# Reading a minibinder's interface with a pike nucleotide hydrolase

The target is 5-hydroxymethyl-dUMP N-hydrolase from the northern pike, Esox lucius. Its binding site combines a helix bearing charged and hydrophobic side chains, neighbouring strands and a largely polar loop.

Target sequence: MHIYFCGSIRGGRQDVIIYQRIVQTLQKYGEVLTEHVSHSDLSERGEDAVQDGDKFIHDRDMEWLVMSDVIIAEVTQPSLGVGYELGSARGMRKKILCLFRPSSGKSLSAMVRGAVDGSLFQVRDYKEEEVEGILEEYFKGLSKD

The 63-residue starting minibinder: SEKFFLNIMYYSGGETTSLYFIVDSKEEGKKLAKIVKEALEANGVEIKAFEFWVLKAREKLLN

Folding the sequences together gives this model.
């Protein structure tokens, strides 16, 4: 199973910690594609080319969506990039789980909550200590399909 | 039985190119990616970004 993980690059320390926790857990269920640290097999790129590489970044991230069976998104910190990827993945009819922390005091966009369709696109509110159990339940549900 | 999927992506000439290979190990995938990059450079391709991933392949999806 190929899993794409995405979350905001603009989050604080709490977001970085929970992203790492989620990515580590996801490795139990498949091969994880992500810009968010841990077990990436990214090995080499020109540092100077990144500044001129908006098209490359877009095309790469879109290819990661195509290659993946499941999309896991942490959506607590608002991100145009994550929203764009979720819309694209939904149009591809990918299996999507969005994870939102109400303890942040933020509101999740209606564009994401309203995308729930009872099958492919799911949204789960969670507390950090629950995340491993939520992921286990989610992936167990996928194997029954 | 255990196969790996190598994806190479590079940016040159205003375009992103994606290449796919099947290899027998993650180490073979890394070696092949390096060979491909060197061959592109030796043939005058100006690479502005080059990234690769080696993932365990699922045989059902390959058939």

All structures and binding effects here come from evaluating computer-modelled interfaces, and none is measured. Each mutant is made from, and compared with, the best design so far, called the incumbent.

## 1. Y11Q and W53I

Q: If we make Y11Q and W53I in the binder, do we lose predicted affinity?

A: No, predicted affinity is kept. On the binder's first strand, Y11 rests against target K55 and F56, whereas glutamine touches F56 and hydrogen-bonds to the backbone of target D52. On the third strand, W53 contacts target L33, R60 and W64, whereas isoleucine meets L33 and L42. Gains and losses may cancel, and the start remains the incumbent.

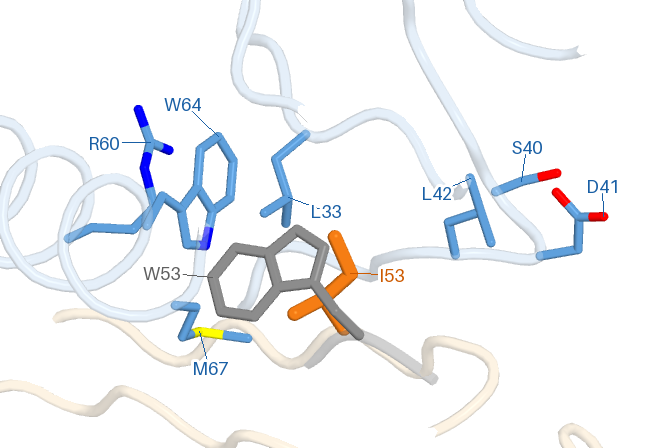
W53I is shown near target L33, L42, R60 and W64, with the old side chain gray, the new one orange and target residues blue. These views use one predicted model apiece and draw its polar contacts as dashes; the text counts only contacts that most of the models share.

## 2. N7I and Y11L

Q: Is the mutant with N7I and Y11L predicted to bind worse than the incumbent?

A: No, they are comparable in the model. Isoleucine at first-strand position 7 lies against target M67, as asparagine does. Leucine at 11 keeps target F56 but loses K55. Neither replacement is carried forward.

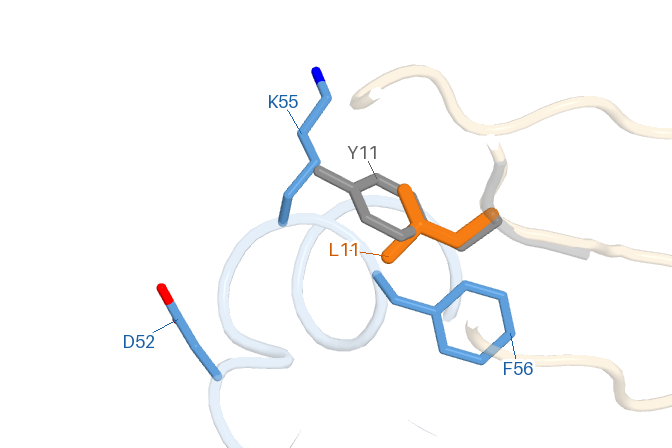
Y11L is shown with target D52, K55 and F56.

## 3. Y20K and W53V

Q: Could you say whether Y20K with W53V is a favourable change for binding?

A: Yes, it is predicted to be favourable. On the second strand, Y20 hydrogen-bonds to target E63, and lysine offers that acidic residue a salt bridge instead. Valine at 53 keeps the hydrophobic contacts with target L33 and W64 while giving up R60. Either replacement could account for the gain, and both enter the new incumbent.

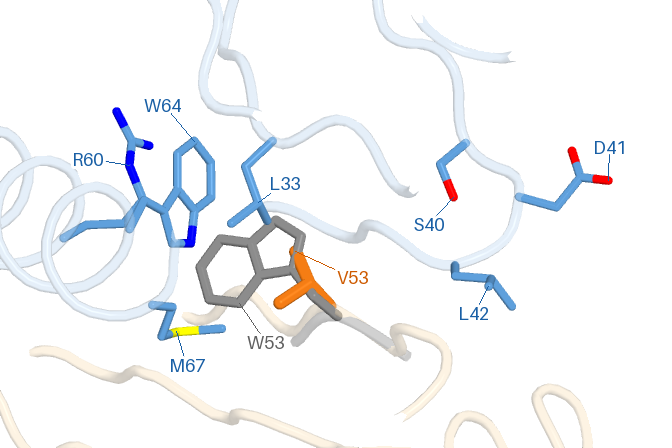
W53V is shown among target residues including L33, R60 and W64.

## 4. Y11I and F52Y

Q: If we make Y11I and F52Y, do we lose affinity?

A: No, computed affinity holds. Isoleucine touches target D52, K55 and F56, just as Y11 now does. Tyrosine at third-strand position 52 preserves the contact with target E44 and adds a backbone hydrogen bond to target S43. The incumbent stays.

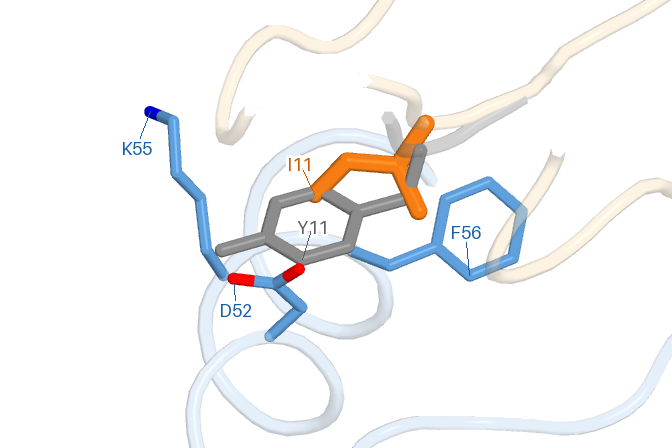
Y11I is shown beside target D52, K55 and F56.

## 5. F5L

Q: Is the F5L mutant worse at binding than the incumbent?

A: No, their predicted binding is similar. F5, on the first strand, leans on target M67, while the smaller leucine only grazes target H2 and M67. The ring's contact therefore seems to contribute little. F5 is retained.

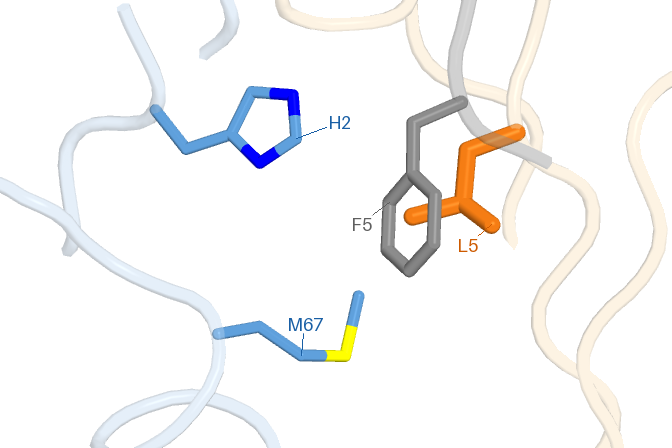
F5L is shown with target H2 and M67.

## 6. K48N

Q: Is K48N a favourable replacement for binding the target?

A: It is predicted to be neutral. On the third strand, lysine only brushes target D48 and A49, and asparagine is similarly peripheral to target G46, E47 and D48. There is probably little here to lose, and the incumbent is unchanged.

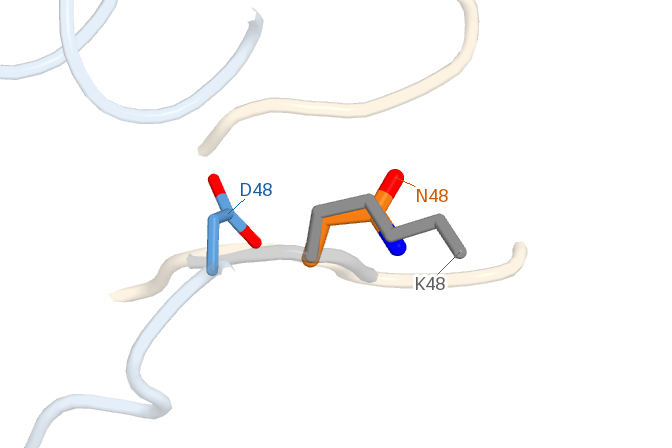
K48N is shown near target D48.

## 7. V54I and L55M

Q: If we make V54I and L55M, does affinity fall?

A: No, modelled affinity is kept. Third-strand position 54 hardly reaches the target with either side chain. L55 sits against target H2, E31 and L33, and methionine, also flexible and hydrophobic, meets the same partners. Neither replacement is adopted.

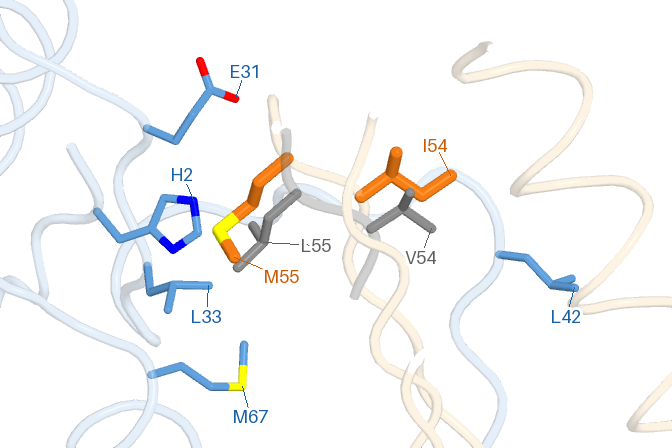
V54I and L55M are shown with target H2, E31, L33, L42 and M67.

## 8. L55H

Q: Is the L55H mutant worse at binding than the incumbent?

A: Yes, it is predicted to be far worse. The mutant cannot be placed reliably on the target, so there are no new contacts to read. Since leucine and methionine both fit against target H2, E31 and L33, a rigid, polar ring may be a poor match there. L55 stays.

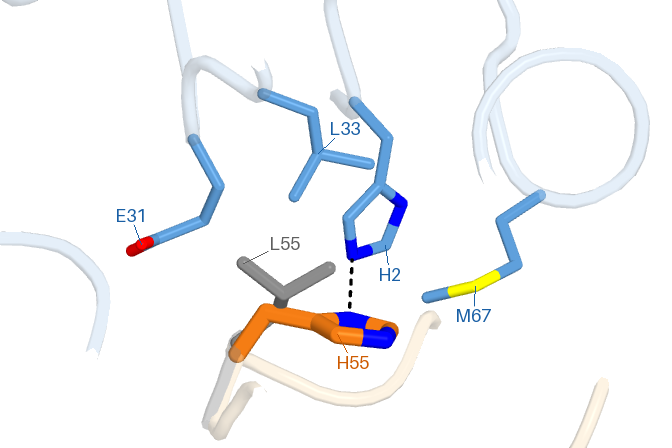
L55H is shown with target H2, E31, L33 and M67.

## 9. L61D

Q: Could you say whether L61D favours binding?

A: Yes, predicted binding improves. L61, in the binder's terminal loop, has no consistent target contact, and aspartate only skims target H2. Next door, however, binder K60 gains a salt bridge to target D69. The benefit may thus be indirect, arising from how the loop settles. L61D joins the incumbent.

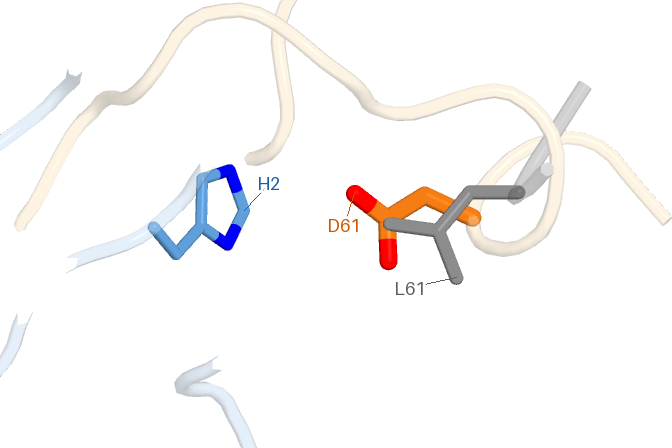
L61D is shown near target H2, with the old binder laid onto the new pose.

## 10. V53R

Q: If we make V53R, do we lose affinity?

A: Yes, predicted affinity falls. Arginine keeps valine's contacts with target L33 and W64 and forms a salt bridge to target E47. It also brings positive charge close to target R45, which loses its salt bridge with binder E51. That disruption plausibly outweighs the new pairing, and V53 stays.

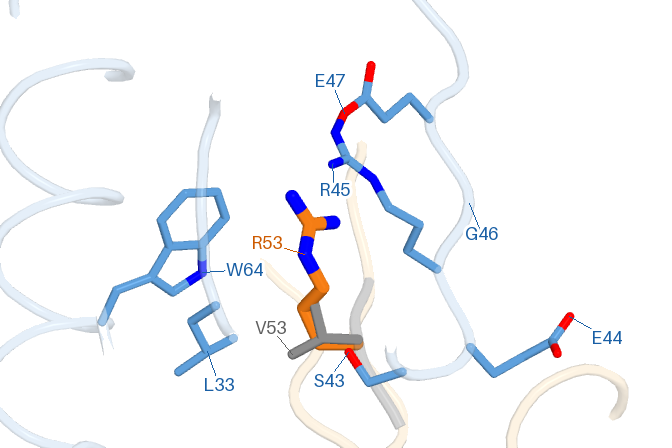
V53R is shown among target residues including L33, R45, E47 and W64.

## 11. F52N and L55H

Q: Does the mutant with F52N and L55H bind worse than the incumbent?

A: Yes, far worse in the prediction. In the incumbent, F52 lies on target G46 and shares a backbone hydrogen bond with it, while L55 covers target H2, E31 and L33. The mutant yields no trustworthy bound arrangement. L55H alone has the same effect, so F52N cannot be judged. Both are set aside.

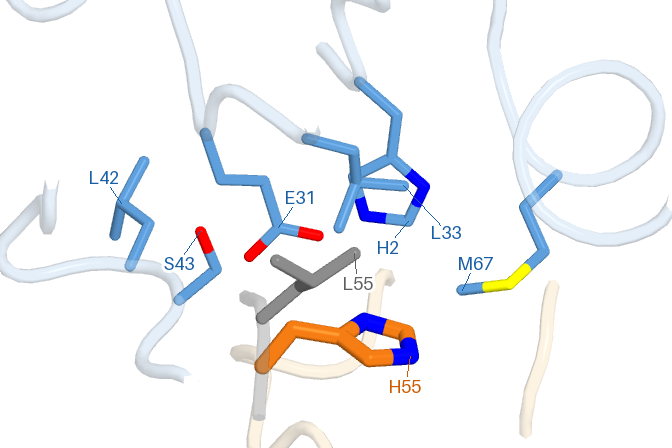
L55H is shown among target residues including H2, E31, L33 and L42.

## 12. M9H

Q: Is M9H a favourable change for binding?

A: No, it is computed to be unfavourable. M9, on the first strand, nestles against target F56, R60 and E63. Histidine keeps these partners and adds a hydrogen bond to E63, so the local contacts do not explain the decline. Methionine's pliable, nonpolar chain may simply fit better, and it is retained.

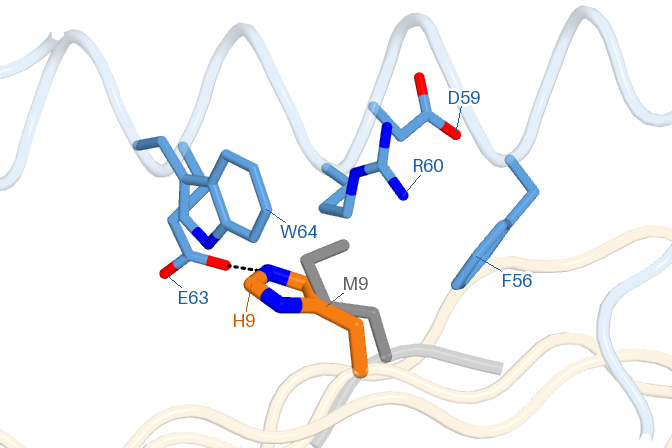
M9H is shown with target F56, D59, R60, E63 and W64.

## 13. F52Y

Q: If we make F52Y alone, do we lose affinity?

A: No, we gain a little predicted affinity. Where phenylalanine contacts target G46, tyrosine lies against target S40 and L42 and hydrogen-bonds to D41. Its hydroxyl may suit this polar loop. F52Y enters the incumbent, although its neutral showing alongside Y11I in mutant 4 suggests that the benefit depends on context.

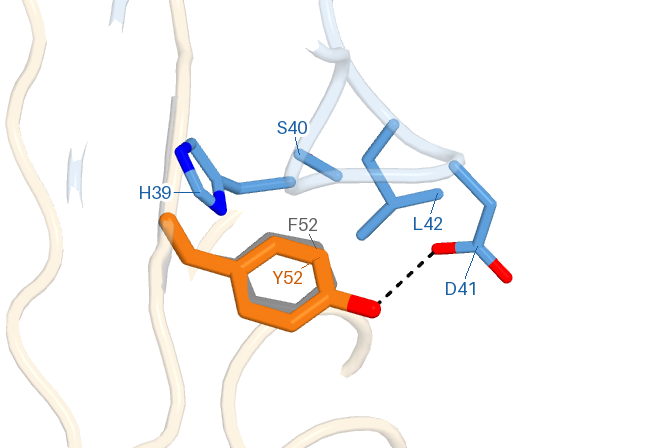
F52Y is shown with target H39, S40, D41 and L42, with the old binder laid onto the new pose.

## 14. Y11R

Q: Is the Y11R mutant worse at binding than the incumbent?

A: Yes, its predicted binding is worse. Y11 touches target D52, K55 and F56 and now hydrogen-bonds to D52. Arginine keeps those neighbours and forms a salt bridge with D52, but the binder shifts, and its K37 loses a salt bridge to target E44. The rearrangement may cost more than the new pair provides. Y11 stays.

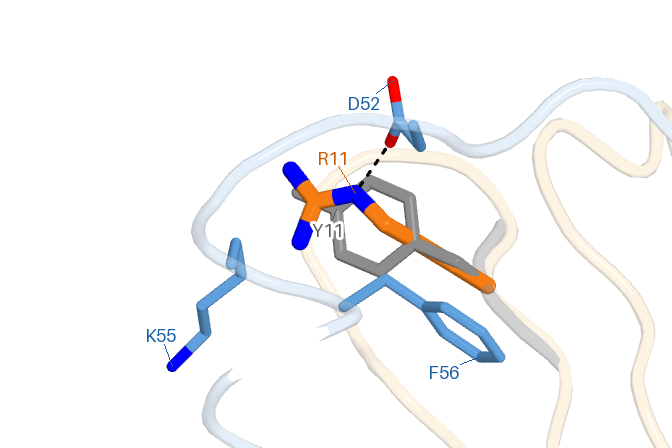
Y11R is shown with target D52, K55 and F56, with the old binder laid onto the new pose.

## What the target wants

The best design is mutant 13, carrying Y20K, F52Y, W53V and L61D. It is predicted to bind far better than the start, with a confidently modelled interface.

Its sequence: SEKFFLNIMYYSGGETTSLKFIVDSKEEGKKLAKIVKEALEANGVEIKAFEYVVLKAREKDLN

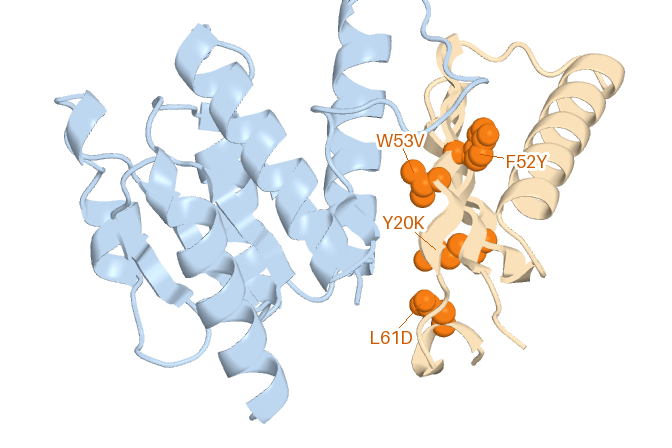
The final complex is shown with the target pale blue, the binder pale orange and side chains that differ from the start as orange spheres.

Along the target's helix, the predictions favour methionine at binder position 9 and an uncharged residue at 11, both against target F56. Binder T16 hydrogen-bonds to target D59, and K20 pairs with target E63, though K20's benefit is seen only together with V53.

On the binder's third strand, they favour a flexible hydrophobic residue at 55, a nonpolar one such as valine at 53 and, slightly, tyrosine at 52. Binder E51 pairs with target R60. In the terminal loop, aspartate is preferred to leucine at 61, while binder R58 and K60 pair with target D69.

The predictions argue most strongly against histidine at 55, and also against histidine at 9 and arginine at 11 or 53. Those last three each add a hydrogen bond or salt bridge yet weaken modelled binding, so a new polar contact needs to be weighed against the fit of everything around it.